The surface we want to cover here is a chemical patchwork. Leucines, a valine, tyrosines and a phenylalanine offer greasy area to bury, but a glutamine, two serines, an arginine and a glutamate sit among them, and some of the backbone is open to hydrogen bonding. A binder has to cover the greasy parts without leaving the polar ones unsatisfied. The target is a C40 family peptidase from Enterobacterales, and the sequence shown may be one domain of it. The binder is a nanobody, which meets the target through its three CDR loops.

Everything I say about structure or binding is a reasonable guess from computation; nobody has measured any of it.

Target sequence: MNDDILTHAKRCTPAESCGYVVKTAFETVYLPCENISAEPGMYFRMSPEDYIRASFLGEVVALVHSHPGDGGQPYLSTVDRTLQIQSGLDWWLVSDERIHKFRCVPHLTGRQFEHGVTD

Starting nanobody: EVQLVESGGGLVQPGGSLRLSCTTSTSVSSLLLTGWYRQAPGKQRELVASINMLGFTNYADSMKGRFTISRDNARNTVFLEMNNLTTEDTAVYYCNAKRIRSRDSYDDYWGQGTQVTVSS

Folding the sequences together gives this model.
Amino acid sequence: MNDDILTHAKRCTPAESCGYVVKTAFETVYLPCENISAEPGMYFRMSPEDYIRASFLGEVVALVHSHPGDGGQPYLSTVDRTLQIQSGLDWWLVSDERIHKFRCVPHLTGRQFEHGVTD
Amino acid sequence: EVQLVESGGGLVQPGGSLRLSCTTSTSVSSLLLTGWYRQAPGKQRELVASINMLGFTNYADSMKGRFTISRDNARNTVFLEMNNLTTEDTAVYYCNAKRIRSRDSYDDYWGQGTQVTVSS
């Protein structure tokens, strides 16, 4: 699964990759998705239909995207955090061929955000 | 700059329904967040519902099950369907949009509001 995430991120470079990690009854899998952003080197965008398909396969564990190139800081931007808060999902970030994991929790003690999801 | 035009407000009896529309001057699917706030007389403006560019929605707890936010990307329009209205839903309803300026910033835009009045 982690190899699939890293391979997808490499194949998408210089564009940001994106996808979902889904826990099925027997295994956890990576579902690669199309980045439909008009500026895929700077941003990612996913169709709502991709989330719906992922949620029918199992429990969506995380949203994954990449920060390719030397702009690949290993943290979520303000835009990323705004989206993460509403999603209610953990977000995983690929930077420098590493996977960084950020939890979505109601309270963070020294983490990148303090918000949970109200829906 | 993003222009927001609300419509669909009006007078409705308790238990009735209304559908609000907010048309945006830019691609609504590319806005970071689009949604509805309301302000009743003497109260603070409060979130009703929002939808983000990834399609995730958020509702204030009191609106869950009665209100539905949706988006029509082809028409650059966000809708709020309001059902089982009570007098406590009487307020001016504002469309809000957040437009990405950079990875670490966005700008807020507001419509002028549309009045919803629920009375016998």
């Amino acid at each position: 699964m982690n190899d699939d995430i890293l391979t997808h991120a490499k194949r998408c470079t210089p564009a940001e990759s994106c996808g979902y990690v889904v826990k099925t009854a027997f295994e956890t899998v990576y579902l690669p998705c199309e980045n439909i952003s008009a500026e895929p080197g700077m941003y990612f965008r996913m169709s709502p239909e991709d989330y719906i398909r992922a949620s029918f396969l199992g429990e969506v564990v995380a949203l994954v995207h990449s920060h390719p190139g030397d702009g690949g800081q290993p943290y979520l931007s303000t835009v990323d955090r705004t989206l993460q808060i509403q999603s209610g999902l953990d977000w995983w970030l690929v930077s420098d061929e590493r996977i960084h994991k950020f939890r979505c929790v109601p309270h963070l003690t020294g983490r990148q955000f303090e918000h949970g999801v109200t829906d | 700059e993003v222009q927001l035009v609300e419509s669909g407000g009006g007078l409705v009896q308790p238990g009735g329904s209304l559908r609000l529309s907010c048309t945006t001057s830019t691609s609504v699917s590319s806005l970071l967040l689009t949604g509805w706030y309301r302000q009743a007389p003497g109260k603070q403006r409060e979130l009703v519902a929002s939808i983000n560019m990834l399609g995730f929605t958020n509702y204030a707890d009191s609106m869950k099950g009665r209100f539905t936010i949706s988006r029509d990307n082809a028409r650059n329009t966000v809708f709020l369907e309001m059902n089982n209205l009570t007098t406590e839903d009487t307020a001016v309803y504002y469309c809000n949009a957040k437009r990405i300026r950079s990875r670490d910033s966005y700008d807020d835009y507001w419509g002028q509001g549309t009045q919803v009045t629920v009375s016998s």

Residues are numbered sequentially along each chain, not by an antibody scheme. In the starting model, the binder's CDR2 covers target residues around Leu83 and Gln86, while its CDR3 runs along Ser77, Thr78 and Val79. This design is our first reference.

F56I — predicted call: much worse. Phe56 sits in CDR2 and packs against the target's Tyr51, Ser87 and Leu89. With isoleucine there, the model no longer gives a trustworthy placement of the binder. Both side chains are hydrophobic, so lost greasiness is not an obvious reason, and the contacts don't supply another. The reference stays as it is.

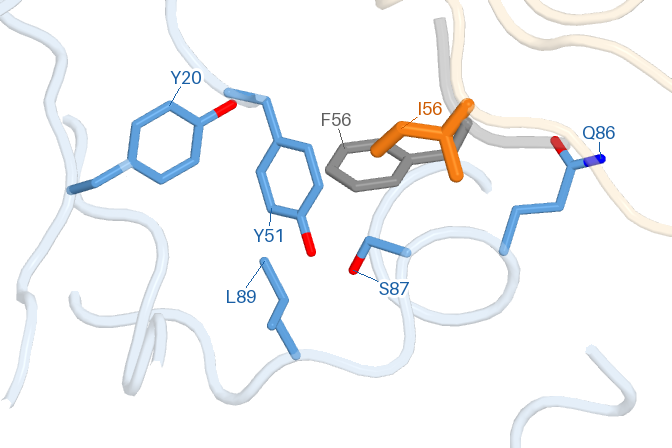
Close-up of F56I near target residues Tyr51, Ser87 and Leu89, with the old side chain gray, the new one orange and the target's residues blue. In every panel, a dashed line is a polar contact in that particular model; some don't hold up in repeat predictions, and the text doesn't count them.

S50K + F56R + Y106Q: our calculations indicate that this combination strongly disfavors complex formation with the target. In the reference, Ser50 hydrogen-bonds to the target's Gln86, Phe56 packs as before, and Tyr106 in CDR3 lightly touches Thr78 and Thr82. The variant yields no dependable pose. One plausible factor is the charged arginine replacing an aromatic ring beside Tyr51 and Leu89, but three mutations arrive together and none can be singled out. The reference is unchanged.

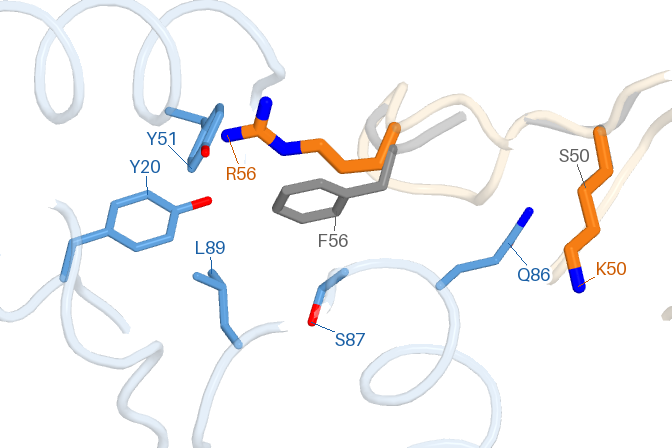
Close-up of F56R and S50K, with target residues Tyr51, Gln86, Ser87 and Leu89.

M53S likely makes the nanobody a much looser binder than the reference. Met53, in CDR2, packs on the target's Leu83. Serine is smaller and polar, so it probably offers that leucine much less greasy surface. The predicted arrangement becomes unreliable, and methionine stays.

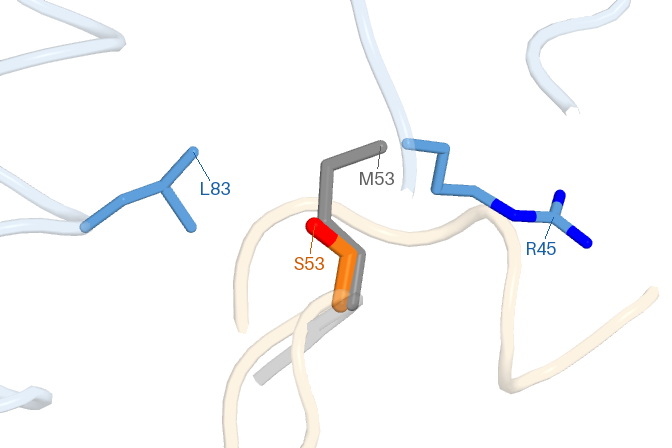
Close-up of M53S, with target residues Arg45 and Leu83.

For the S50H + G55D + I100V variant, predicted affinity for the target decreases sharply. Ser50 starts with its hydrogen bond to Gln86, the binder's Gly55 only grazes Pro48, and Ile100 in CDR3 packs on Tyr43 and Val79. After the change, no placement can be trusted. Valine is only slightly smaller than isoleucine, whereas aspartate brings a charge to a position that had no side chain, so the latter may matter more. The trio doesn't separate them, and the reference carries on.

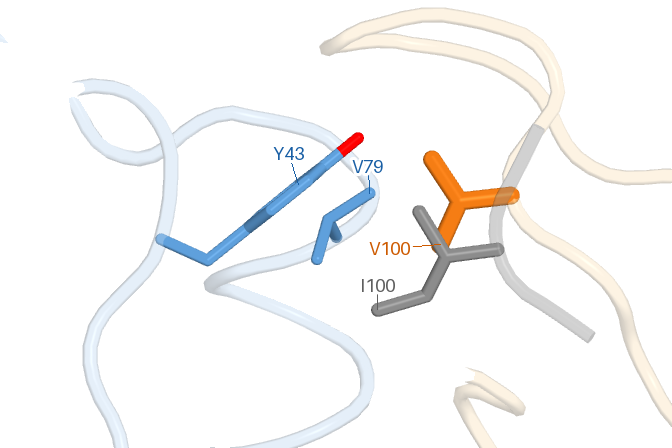
Close-up of I100V, with target residues Tyr43 and Val79.

Assuming the binder acquires N58K, the complex with the target is predicted to be more stable. Residue 58 lies in CDR2, and both the old asparagine and the new lysine pack on the target's Gln86. Around it, the backbones of Ser50 and Phe56 gain hydrogen bonds to Gln86, and Met53 now packs on Arg45. These added contacts may account for the improvement, though they don't show how lysine brings them about. N58K is carried forward, and the nanobody with Lys58 is the new reference.

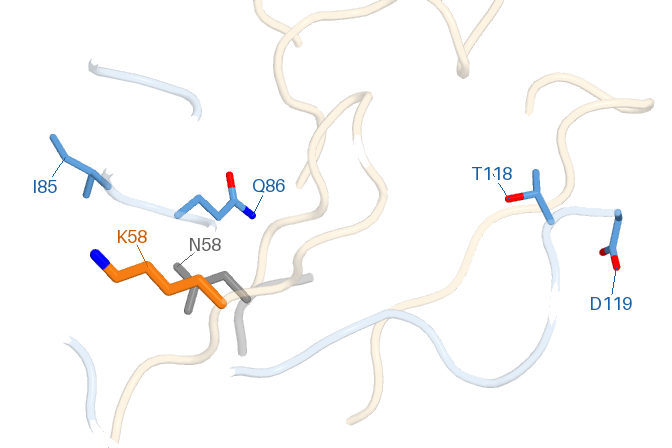
Close-up of N58K, with target residues Ile85, Gln86, Thr118 and Asp119.

N52A + L54A + R103H — predicted call: much worse. In the reference, Asn52 packs on Leu83 and Gln86, and Leu54 covers Phe44, Met46, Leu83 and Trp91. Arg103, in CDR3, forms a salt bridge with the target's Glu16 and hydrogen bonds to the backbone of Gly41 and Met42, while its own backbone bonds to Ser77, Thr78 and Val79. In the variant the binder sits differently: both alanines lose steady contact, and His103 only brushes Pro48. Alanine's small side chain probably leaves greasy surface uncovered, but the shares of the three mutations remain unknown. None is kept.

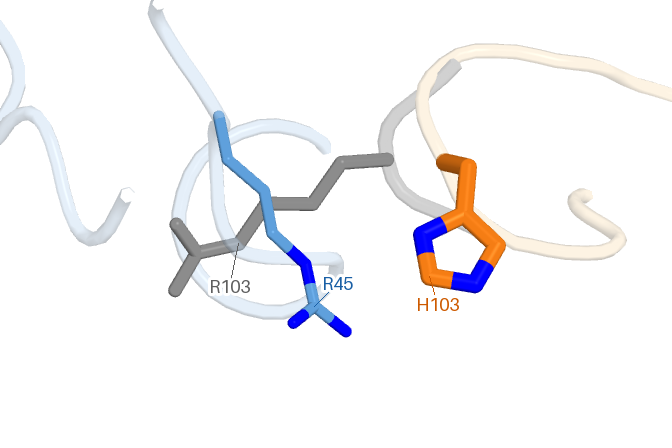
Close-up of R103H, with target residue Arg45.

S29D + L33T + R103I: our calculations indicate that this set strongly disfavors complex formation with the target. Ser29 in CDR1 hydrogen-bonds to the target's Arg45, Leu33 makes slight contact with Gln86, and Arg103 holds the network just described. The variant leaves the model without a convincing pose. Isoleucine carries no charge, so it can't replace the salt bridge to Glu16; that may contribute, but the other two mutations cloud the picture. The reference remains the Lys58 design.

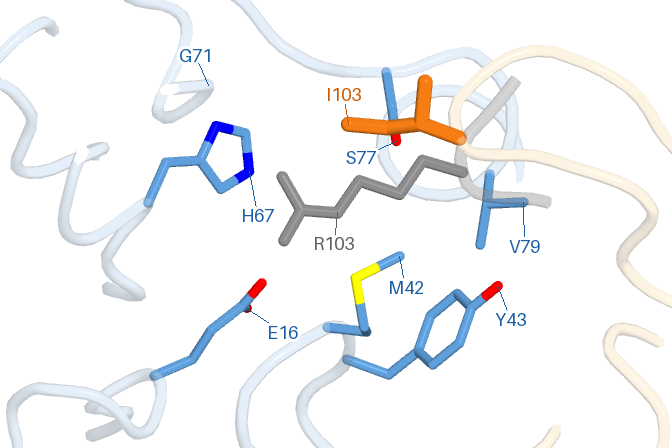
Close-up of R103I, with target residues Glu16, Met42, Tyr43, Ser77 and Val79.

S50A + F56P + S105R likely makes the nanobody a much looser binder than the reference. Ser50 bonds to Gln86 through both side chain and backbone. Phe56 packs on Tyr51, Ser87, Leu89 and Phe113, and its backbone also bonds to Gln86. Ser105, in CDR3, sits lightly against Thr78 and Val79. The prediction loses its grip on where the variant binds. Alanine has no polar group to keep the side-chain bond to Gln86, which may be part of the cost, but the effects can't be divided. All three changes are dropped.

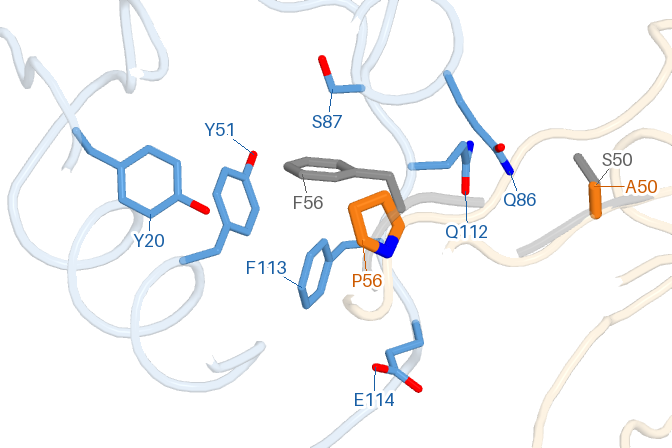
Close-up of F56P and S50A, with target residues Tyr51, Gln86, Ser87 and Phe113.

The R103N variant's affinity for the target is predicted to decrease sharply. This time Arg103 changes alone, so the loss belongs to this position. Asparagine is shorter and uncharged, and it can't form the salt bridge to Glu16; that is a likely reason, though the modelled pose is too uncertain to show which contacts survive. Arginine stays in the reference.

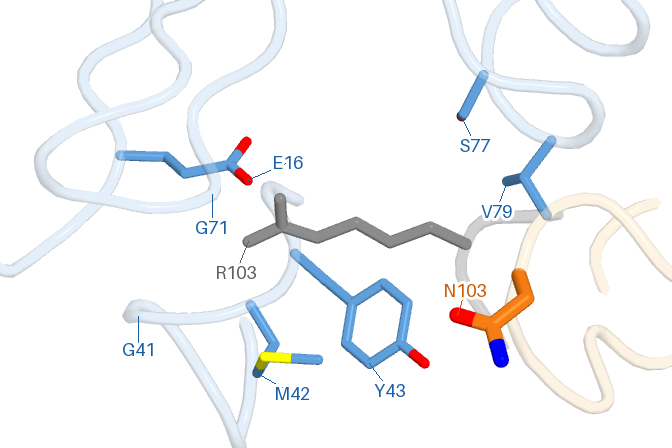
Close-up of R103N, with target residues Glu16, Gly41, Met42, Tyr43, Ser77 and Val79.

Assuming the binder acquires F56T, the complex with the target is predicted to be much less stable. Phe56 still packs on Tyr51, Ser87, Leu89 and Phe113 in the reference, with its backbone bonded to Gln86. Threonine is smaller and more polar, so it probably buries less against that greasy group. No reliable pose emerges, and phenylalanine is retained.

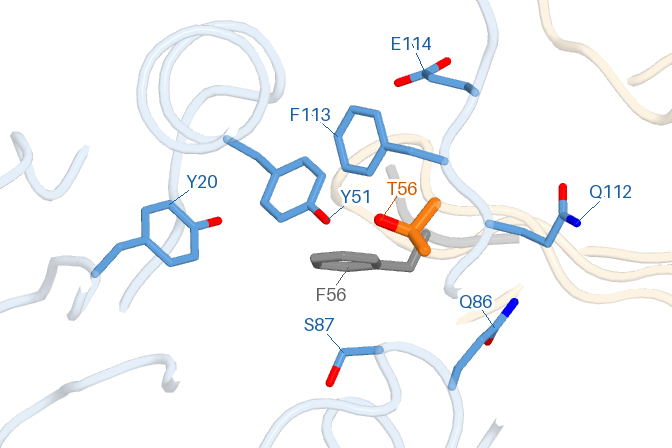
Close-up of F56T, with target residues Tyr51, Gln86, Ser87 and Phe113.

L32I + M53I + Y106F — predicted call: better. In CDR1, residue 32 moves from packing on Thr82 and Leu83 to packing on Val79. Residue 53 keeps Arg45 but gives up Leu83, and residue 106 shifts from Thr78 to Thr82. Phe56 gains Tyr20, while Ser29 loses its bond to Arg45 and Leu54 loses Leu83. All three new side chains are hydrophobic, which fits their surroundings, but this mixed exchange doesn't clearly explain the gain, and no single mutation earns the credit. All three join N58K in the new reference.

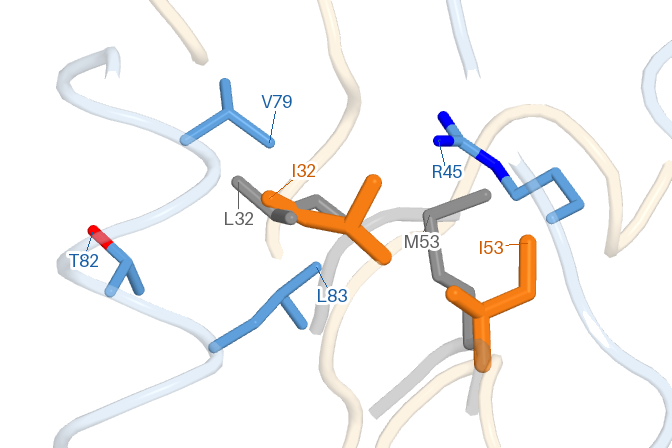
Close-up of L32I and M53I, with target residues Arg45, Val79, Thr82 and Leu83.

F56I, now placed in this changed reference: our calculations indicate that it favors complex formation with the target. Ile56 keeps Tyr51, Ser87 and the backbone bond to Gln86, but loses Tyr20 and Leu89. Elsewhere, Ser50 loses its backbone bond to Gln86 and Leu54 loses Trp91. The contacts therefore don't explain the improvement. What we do learn is that the same mutation, predicted to be strongly harmful in the starting design, depends on its background. F56I is carried forward in the new reference.

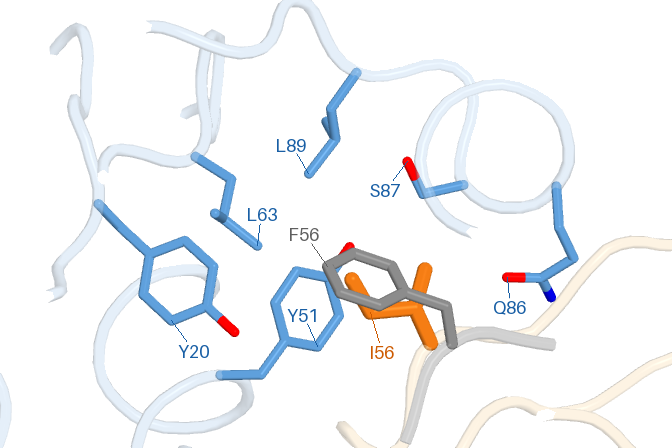
Close-up of F56I, with target residues Tyr20, Tyr51, Gln86, Ser87 and Leu89.

N52E likely makes the nanobody a much looser binder than the reference. Asn52 packs on Leu83 and Gln86 and hydrogen-bonds to Gln86. Glutamate is longer and negatively charged, and a charge beside Leu83 is probably unwelcome. The model can't place this variant with confidence, so asparagine stays.

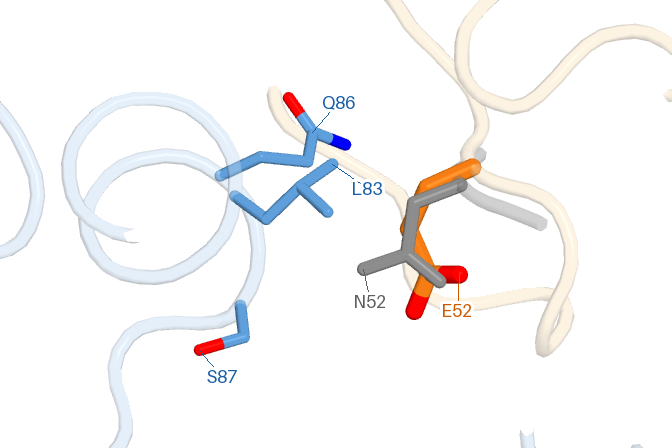
Close-up of N52E, with target residues Leu83, Gln86 and Ser87.

The I100F variant's affinity for the target is predicted to be maintained. Ile100 and Phe100 both pack on Tyr43 and Val79, and Arg103 additionally packs on Ser77. Both side chains are hydrophobic, which probably explains why this spot accepts either. With no clear gain, the reference keeps isoleucine.

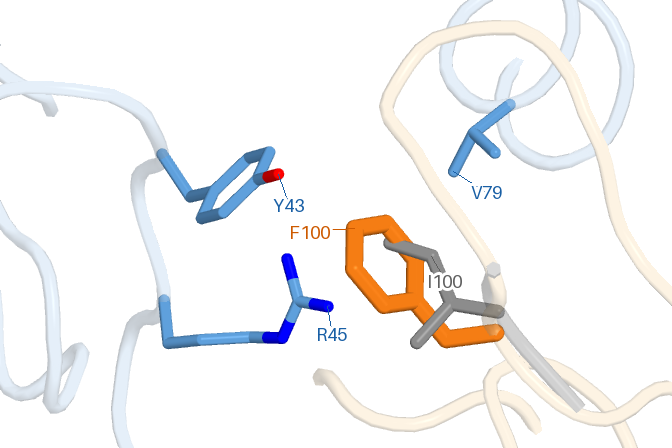
Close-up of I100F, with target residues Tyr43, Arg45 and Val79.

Assuming the binder acquires S102N, the complex with the target is predicted to be about as stable as before. Residue 102, in CDR3, makes only marginal contact with Tyr43 and Val79, whether serine or asparagine. Both are uncharged and polar, and so light a contact probably leaves little to win or lose. Serine remains in the reference.

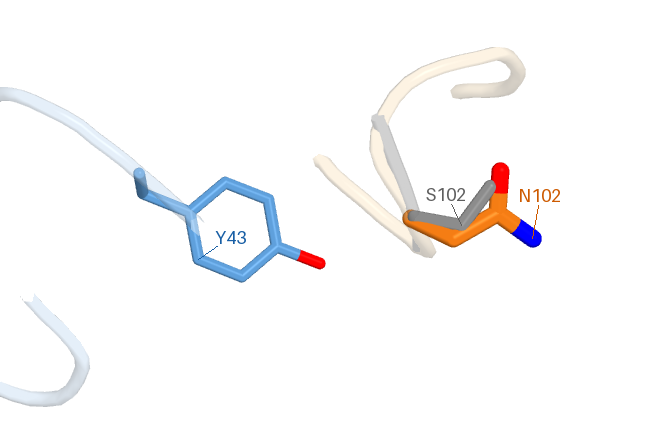
Close-up of S102N, with target residue Tyr43.

L54Y + G55Q + K58R — predicted call: much worse. Tyr54 keeps Phe44 and Met46 and adds Arg45 and Leu63; Gln55 packs on Pro48; Arg58 stays on Gln86 and adds a hydrogen bond to the backbone of Ile85. The listed loss is Asn52's packing on Leu83. More contacts do not mean a better prediction here, and these don't explain the drop or identify a culprit. The reference keeps Leu54, Gly55 and Lys58.

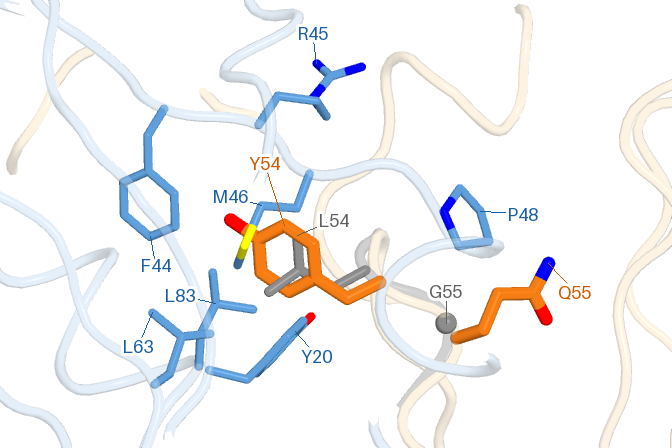
Close-up of L54Y and G55Q, with target residues Phe44, Arg45, Met46, Pro48 and Leu63.

G55D: our calculations indicate that this mutation strongly disfavors complex formation with the target. Gly55 lightly touches Pro48 and Tyr51; Asp55 packs on Pro48, while Arg103 loses its packing on Tyr43. Placing a charged side chain against nonpolar Pro48 is a likely cost, and here the mutation stands alone. Glycine stays.

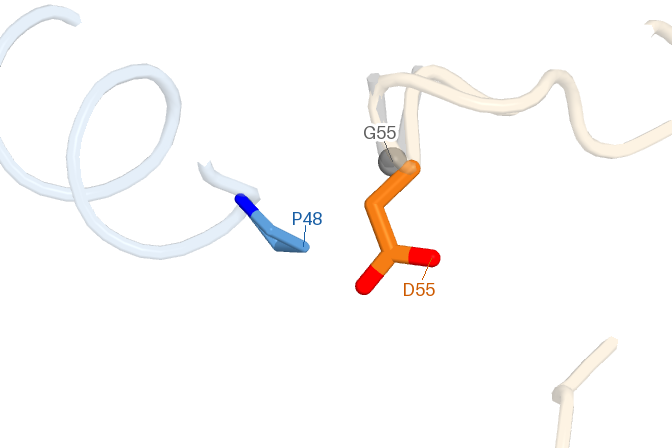
Close-up of G55D, with target residue Pro48.

The best design is therefore the last reference, which carries L32I, M53I, F56I, N58K and Y106F. It is predicted to be far better than the starting nanobody, with a confidently modelled interface.

Final nanobody: EVQLVESGGGLVQPGGSLRLSCTTSTSVSSLILTGWYRQAPGKQRELVASINILGITKYADSMKGRFTISRDNARNTVFLEMNNLTTEDTAVYYCNAKRIRSRDSFDDYWGQGTQVTVSS

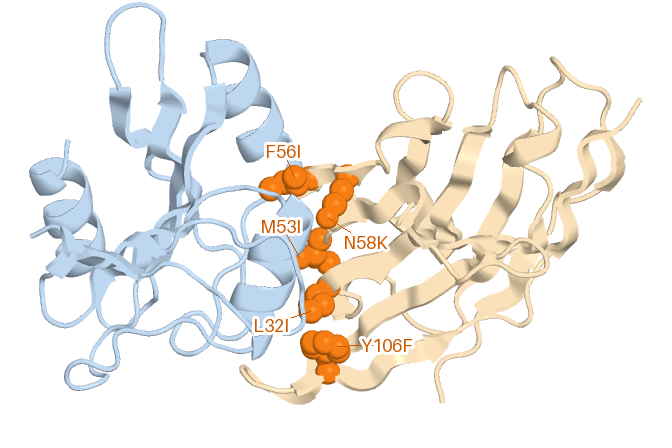
The whole final complex, with the target pale blue, the binder pale orange and the side chains that differ from the start shown as orange spheres.

So what does this target want from a binder? The predictions favor a mostly hydrophobic CDR2 with a few well-placed polar groups. Position 53 wants a greasy side chain: serine alone is harmful, while isoleucine appears in a successful trio. Position 56 also favors a hydrophobic residue, but isoleucine pays off only in the later background, and threonine fails in an earlier one. Leu54 covers Phe44 and Met46, though it was only ever changed alongside other residues.

Around Gln86, the predictions favor Asn52, and glutamate there is best avoided. Ser50 supplies another hydrogen bond, but its replacements were never tested alone. Lys58 improves on asparagine; whether arginine could serve remains open. Position 55 favors glycine, and aspartate is a clear one to avoid.

In CDR3, position 100 accepts isoleucine or phenylalanine against Tyr43 and Val79, and position 102 tolerates a small polar change. Arg103 looks important, since asparagine alone is costly, although that test predates the later mutations. In the final model the salt bridge to Glu16 is gone, while packing on Tyr43 and backbone bonds to Ser77 and Val79 remain. Ile32 and Phe106 add hydrophobic contact with Val79 and Thr82, but their benefit is known only as part of the trio. The broad lesson is to match greasy with greasy, keep the polar partners of Gln86, and retest a rejected mutation when its surroundings change.